# A helical minibinder against a Paenibacillus V4R domain

A lysine stands among isoleucines on one helix of the target, a V4R domain-containing protein from Paenibacillus, placing a positive charge beside a largely nonpolar surface. The binder is an 82-residue miniprotein. All structures and outcomes described here are computed, not measured, and real binding may differ.

Target sequence: MKKIDRSHLGDMVPLELFRTIRLIGLNQGLPLGGKGTTLTIGRKIGESLPAATVEELLMLFESLKIGIPRIIHSDEHKINIAVEDCFCKGLPSLEEEKMICDLEGAILEGSLTKILGRRVAVKEIKCNATGHEHCEYEVKL

Starting binder: NIKETVEAANSYFLPLLMLIFLVEEIKENGVKDKKFLSKVIKIIKRLRRYIKNSKKISKEVKKRYIKILNKLIKYLEEVKSQ

Structure prediction before any mutation:
């Protein structure tokens, strides 16, 4: 795992704050429950990002320290995006949850829907928590 | 250098956005109990302290981020007191 130098908590800020917000705020305190709220917030974040192209979104993903994305497949029906060093790397699954990277997927969905000018669906299909080297998302066009 | 300053600011941007939209969800949907508001206020105050103490974020970016965080705290404290 690569270290990220931070000014106060070394390489754990804002990763520790991000984890705290996800574990305490989004999953426990709102009437809709954790997953619905996480997806809604993620889509809103994605829609707010200043990316006009897919390439700009991938560069922004890395600059925001979400992970290191790359397109590994693209055709008229789908795009597959691998994300190395994702924000969820090293976060244990406290439960056997399939969708531990659902915030990041929702950010992609919100951004890509805006960029492409039509609704797309994003689904996580691989995750560090299930033993893969990266997280991977399938974008249904 | 400029790249390091931008990288430092970007490290706080996603947590900031999450807090903005979390407060919007609280505004639209309410909360289950007021203990949750106290937890969110504490998290926002912690982020504000980290930003204030950062030596890599420019003064201009600090001002902007802190102004946003102060507005979020004020709103949540008002909701909590009702």
């Amino acid at each position: 795992m690569k270290k990220i130098d931070r000014s106060h908590l070394g390489d754990m800020v804002p990763l520790e704050l991000f984890r705290t917000i996800r574990l305490i705020g989004l999953n426990q305190g709102l009437p809709l429950g954790g997953k619905g709220t996480t997806l809604t917030i993620g889509r809103k974040i994605g829609e707010s990002l200043p990316a006009a192209t897919v390439e700009e979104l991938l560069m922004l993903f890395e600059s925001l320290k979400i992970g290191i994305p790359r397109i590994i497949h693209s055709d008229e029906h789908k795009i597959n995006i691998a994300v190395e060093d994702c924000f969820c790397k090293g976060l244990p699954s406290l439960e056997e949850e399939k969708m531990i990277c659902d915030l990041e997927g929702a950010i992609l969905e919100g951004s890509l829907t805006k960029i492409l000018g039509r609704r797309v669906a994003v689904k996580e299909i691989k995750c560090n928590a299930t033993g893969h080297e990266h997280c991977e998302y399938e974008v249904k066009l | 250098n400029i790249k390091e300053t931008v990288e430092a600011a970007n490290s706080y941007f996603l947590p900031l956005l999450m807090l903005i939209f979390l407060v919007e969800e609280i505004k639209e949907n309410g909360v289950k109990d007021k203990k949750f508001l106290s937890k969110v206020i504490k998290i926002i105050k912690r982020l504000r302290r980290y930003i204030k103490n950062s030596k890599k974020i420019s003064k201009e970016v600090k001002k902007r981020y802190i102004k946003i965080l102060n507005k979020l705290i004020k709103y949540l404290e008002e909701v909590k007191s009702q």

Residues belong to the binder unless marked as the target's. At the outset, its first helix lays L14, L17, M18, F21 and L22 against a surface that includes target I21, I41 and I45, while E25 and E28 pair with the lysine, target K44. Each candidate is made from the working design, the best so far, and compared with it.

## G to N at position 30, N to K at position 53

It is through N30 and K53 that the binder is modified, and its predicted affinity holds about steady. The loop glycine grazes target L30 and P31, whereas asparagine makes no lasting contact; position 53, in the second helix, makes none either way. The binder shifts, gaining packing on target V13, F18 and P50 but losing it on target L64 and F87. These changes may offset one another, and neither replacement is kept.

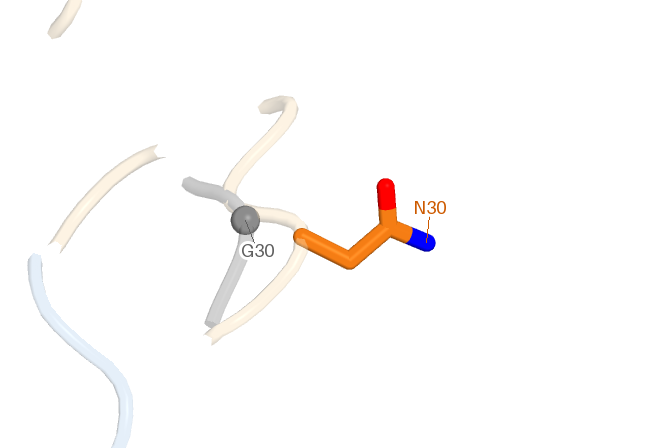
G to N at position 30, with no target residue near enough to draw; close-ups show old side chains in gray, new ones in orange and target residues in blue. Each close-up shows one of several predicted models, with close polar atoms joined by dashes; the discussion ignores those that don't recur across predictions.

## L to A at position 17, V to I at position 31, L to A at position 47

If these replacements are made, binding is likely to be far poorer. L17 rests on target I45, L47 rests on target L17, and V31 brushes target G29 and L30. The candidate has no reliable placement and is dropped. Shortening both leucines removes nonpolar surface, but no single change can be blamed.

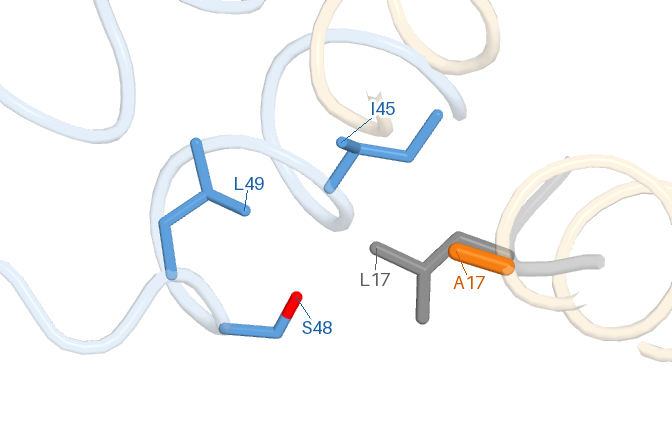
L to A at position 17, overlaid on the earlier pose, with target I45, S48 and L49.

## E to F at position 7, L to K at position 14, Y to K at position 50

Bearing F7, K14 and K50, the binder is predicted to bind far less strongly. E7 forms a salt bridge with target K65, L14 nestles against target I45, I66 and F87, and Y50 has no steady partner. No trustworthy complex emerges, so the candidate is set aside. Burying lysine's charge in a nonpolar pocket is a plausible cause, as is losing the salt bridge.

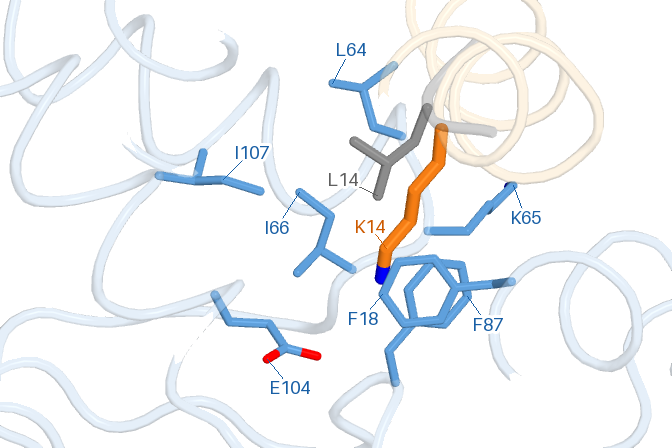
L to K at position 14, overlaid on the earlier pose, near target F18, I66, F87 and I107.

## S to D at position 11, F to Q at position 36, K to E at position 39

The computed verdict on D11, Q36 and E39 is detrimental. D11 improves on serine's faint contacts, touching target M12 and pairing with target K65. Q36 hydrogen-bonds to the backbone of target G29 but gives up phenylalanine's packing on target L30, while position 39 trades a graze of target Q28 for one of target I24. The binder shifts, and K32 loses its hold on target G29 and L30. The new polar bonds apparently fail to repay these losses, and the working design stands.

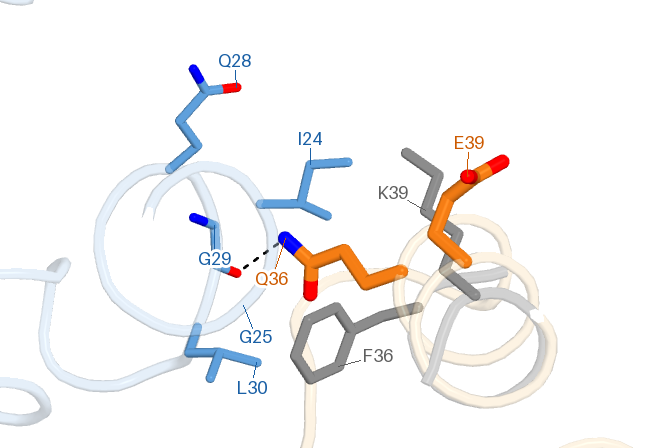
F to Q at position 36 and K to E at position 39, with target I24, Q28, G29 and L30.

## K to F at position 3, V to P at position 6

With F3 and P6 in the N-terminal loop, predicted affinity rises. Neither original residue holds the target. The new ring at position 3 settles on target L49, P50, L60 and L64, a nonpolar patch suited to an aromatic side chain. P6 makes no steady contact, though it may stiffen the loop. Elsewhere, E24 gains a salt bridge with target K44. The pair shares the credit and enters the working design.

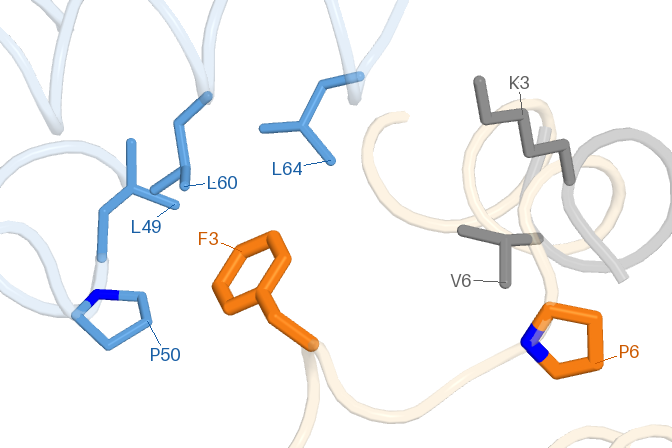
K to F at position 3 and V to P at position 6, with the old binder overlaid on the new pose, beside target L49, P50, L60 and L64.

## S to P at position 11, N to H at position 29

If P11 and H29 are introduced, binding is expected to be poorer. In the working design, S11 hydrogen-bonds to the backbone of target M12; proline cannot donate that bond and only skims the area. H29 keeps asparagine's contact with target P31 and adds target L32. However, F3 leaves target P50, L60 and L64, perhaps because proline redirects the loop. Both replacements are discarded.

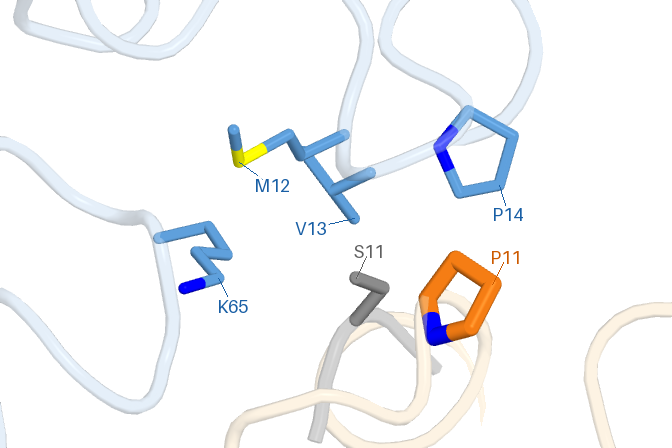
S to P at position 11, with target M12, V13, P14 and K65.

## N to G at position 10, L to A at position 17

Carrying G10 and A17, the binder is predicted to bind more strongly, and it becomes the working design. Glycine gives up asparagine's hydrogen bond to target S63, while alanine still reaches target I45. The loop rearranges: F3 moves to target S48, and P6 takes over target P50 and L64. Glycine's flexibility may permit this fit. Since A17 is acceptable here, the earlier loss involving it may have come from position 31 or 47.

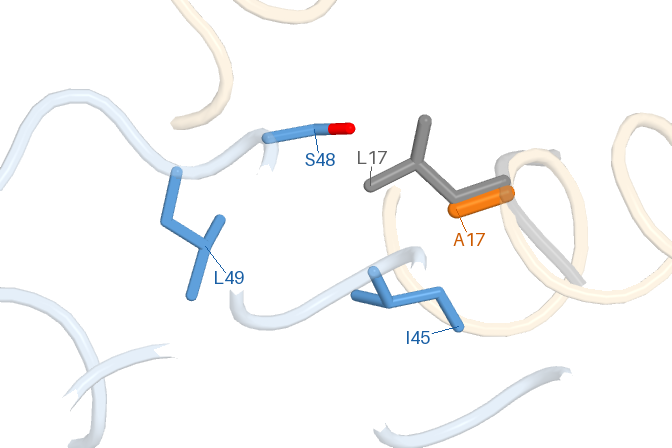
L to A at position 17, with target I45, S48 and L49.

## T to N at position 5, A to E at position 8, I to A at position 44

For N5, E8 and A44, the modelled verdict is beneficial, and all are carried forward. None of these positions, two in the N-terminal loop and one in the second helix, holds the target before or after. L14 regains contact with target I66, but the contacts do not otherwise explain the gain.

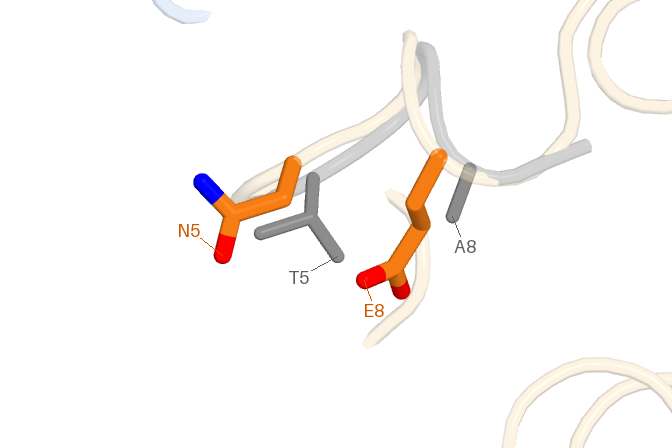
T to N at position 5 and A to E at position 8, with no target residue near enough to draw.

## L to M at position 14, M to F at position 18, G to A at position 30

When the binder takes on M14, F18 and A30, its predicted affinity barely moves. Flexible, nonpolar methionine retains leucine's contacts with target I45, I66, F87 and I107 and adds target F18. The ring at position 18 keeps target I21 and L103 and extends to target F18, R22 and I41. Position 30 stays clear of the target. Broader contact brings no evident advantage, and the working design is retained.

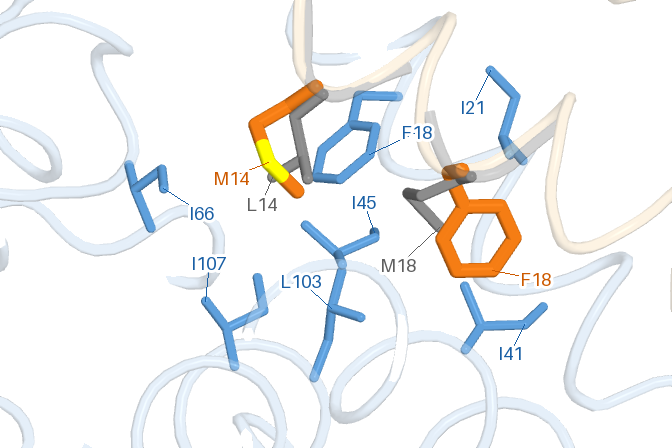
L to M at position 14 and M to F at position 18, among target F18, I21, I45, I66 and L103.

## E to Q at position 4, Y to L at position 50

If Q4 and L50 are installed, binding is likely to be comparable. Position 4 only brushes target P50, charged or not. Y50 now lies against target L17, and leucine preserves that contact while adding target V13. Nonpolar bulk seems sufficient here without the ring or hydroxyl. Neither replacement is adopted.

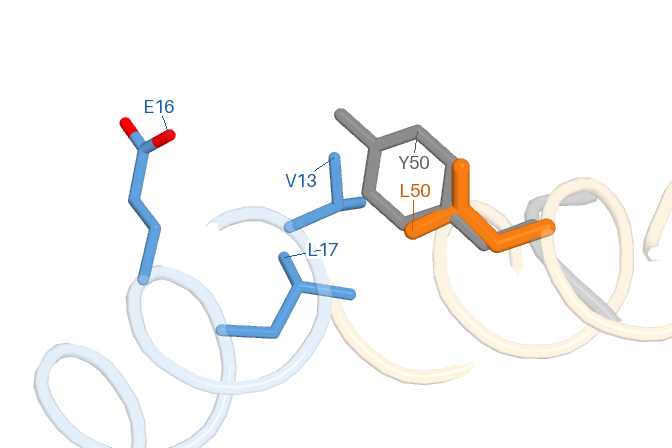
Y to L at position 50, with target V13, E16 and L17.

## L to A at position 14, V to T at position 31

Bearing A14 and T31, the binder is expected to bind far less strongly, and the candidate is dropped. No dependable arrangement is found. Alanine would leave much of leucine's pocket at target I45, I66, F87 and I107 empty. Threonine also adds polarity beside target G29 and L30, so the cause is not isolated.

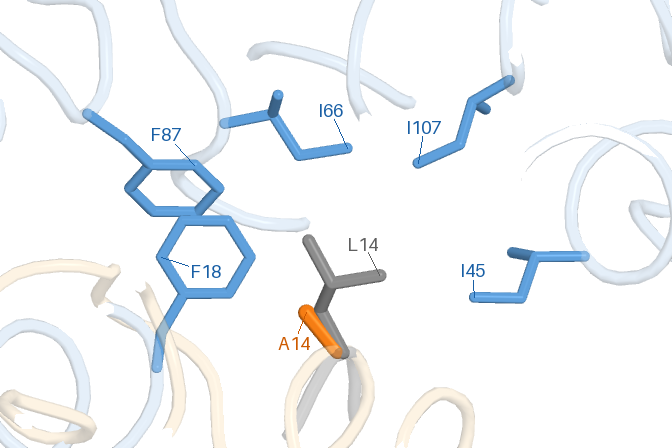
L to A at position 14, overlaid on the earlier pose, with target F18, I45, I66, F87 and I107.

## G to L at position 30, V to L at position 31

The computed verdict on L30 and L31 is strongly detrimental, and neither is kept. G30 has no steady contact and V31 only skims target G29 and L30, yet the candidate cannot be placed with confidence. Lost contacts hardly explain this. Added bulk may disturb the turn between the helices, although asparagine and alanine have been tolerated at position 30.

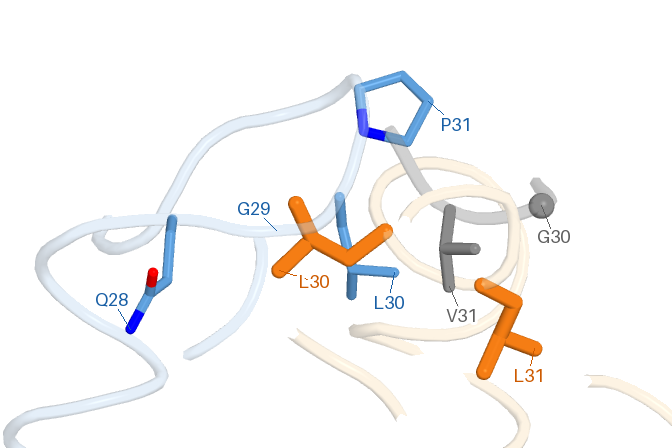
G to L at position 30 and V to L at position 31, overlaid on the earlier pose, with target Q28, G29, L30 and P31.

## P to A at position 15, E to A at position 28

It is through A15 and A28 that the first helix is modified, and predicted affinity holds roughly steady. Alanine reaches target L17, where proline has no steady contact. E28 by now only grazes target K44, and on its removal E24 pairs with that lysine, perhaps compensating. Elsewhere, L14 loses target I107 and V40 gains target L23. The working design is unchanged.

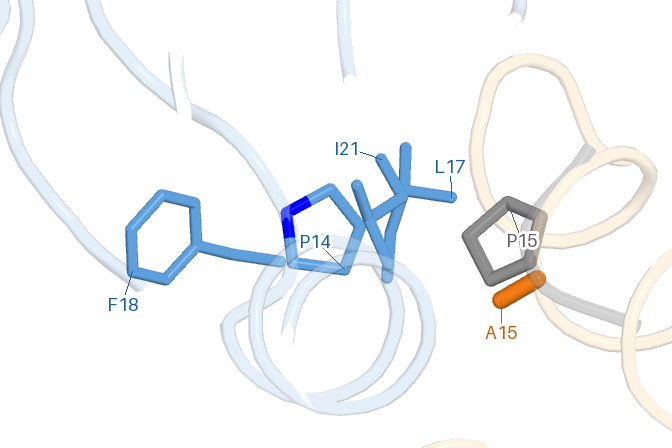
P to A at position 15, with target P14, L17, F18 and I21.

## G to W at position 10, N to F at position 29, G to L at position 30

If these replacements are made, binding is likely to be much poorer. G10 lies close to target S63 and L64, N29 rests on target P31, and G30 makes no steady contact. The candidate yields no credible complex and is set aside. Large side chains may crowd either loop, and leucine at position 30 recurs as a suspect.

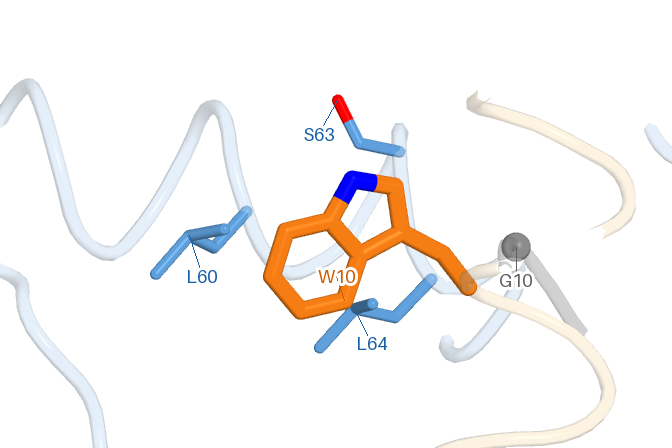
G to W at position 10, overlaid on the earlier pose, with target L60, S63 and L64.

## F to K at position 3, L to P at position 14, A to L at position 17

With K3, P14 and L17, the binder is predicted to bind much less strongly. Its placement becomes uncertain, so the fate of F3's contact with target S48 and A17's with target I45 is unknown. K3 and L17 both occur in earlier working designs. Suspicion therefore falls on proline, which could distort the helix and underfill leucine's pocket. Nothing is carried forward.

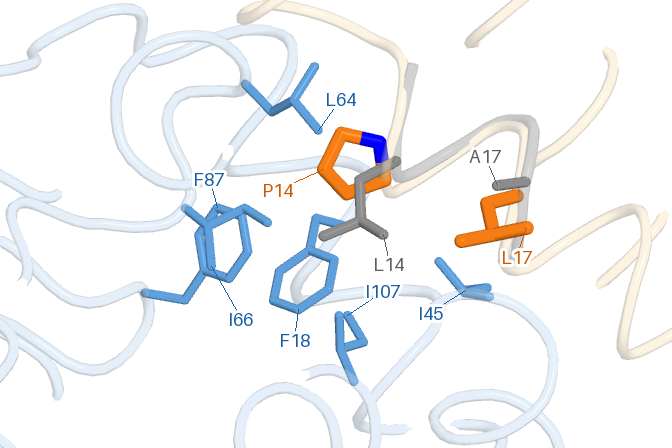
L to P at position 14 and A to L at position 17, overlaid on the earlier pose, near target I45, I66, F87 and I107.

## K to I at position 32, L to T at position 47

For I32 and T47, the modelled verdict is sharply detrimental. K32 lightly touches target L30 from the turn, and L47 lies against target L17. No convincing pose remains, and the candidate is discarded. Threonine, like alanine before it, may offer too little nonpolar surface at position 47, though neither is tested alone.

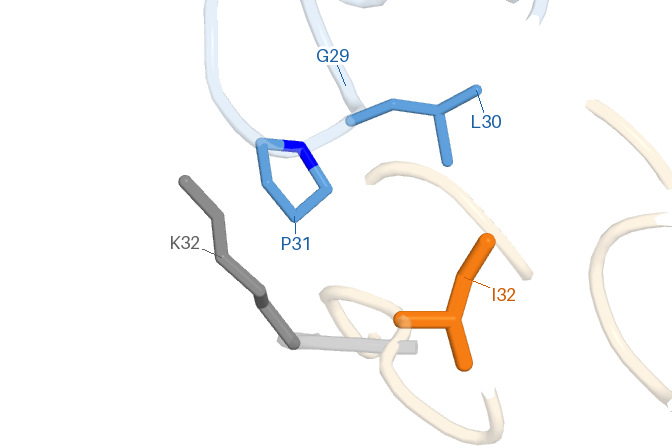
K to I at position 32, with target G29, L30 and P31.

## L to W at position 14, L to Y at position 22

Once W14 and Y22 are introduced, predicted affinity falls steeply, and neither is kept. The leucines fit against target I45, I66, F87 and I107 and against target I41, respectively; the aromatic version has no reliable placement. Tryptophan may overfill a pocket that accepts methionine, or tyrosine may crowd target I41.

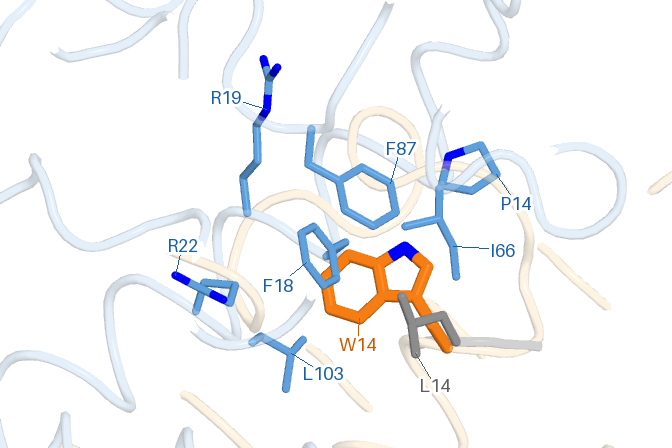
L to W at position 14, overlaid on the earlier pose, near target F18, I66, F87 and L103.

## The resulting design

The best design overall is the candidate that introduced N5, E8 and A44, and it also carries F3, P6, G10 and A17. Its modelled interface is confident, and it is predicted to bind far better than the starting binder.

Final binder: NIFENPEEAGSYFLPLAMLIFLVEEIKENGVKDKKFLSKVIKIAKRLRRYIKNSKKISKEVKKRYIKILNKLIKYLEEVKSQ

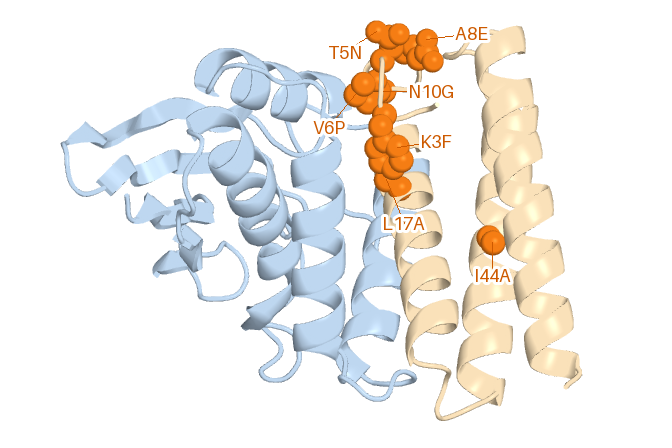
The final complex, with the target pale blue, the binder pale orange and side chains that differ from the start as orange spheres.

## What this target wants from a binder

The predictions favor a nonpolar helical face centered on a medium-sized side chain at position 14, leucine or methionine, against target I45, I66, F87 and I107. Around it, F13 covers target L49 and L64, M18 meets target I21 and L103, and F21 and L22 cover target I41. Alanine suffices at position 17, and E25 supplies an acidic partner for target K44.

On the second helix, the favored design sets F36 against target Q28 to L30, I43 against target T20, and L47 and Y50 against target L17; leucine also serves at position 50. In the N-terminal loop, the predictions favor F3, P6 and G10, with proline covering target P50 and L64.

They disfavor charged, tiny, very bulky or helix-breaking residues at position 14, smaller side chains at position 47, leucine at position 30 and changes to V31. Each of these warnings comes from combined replacements, so its assignment to one position remains an inference.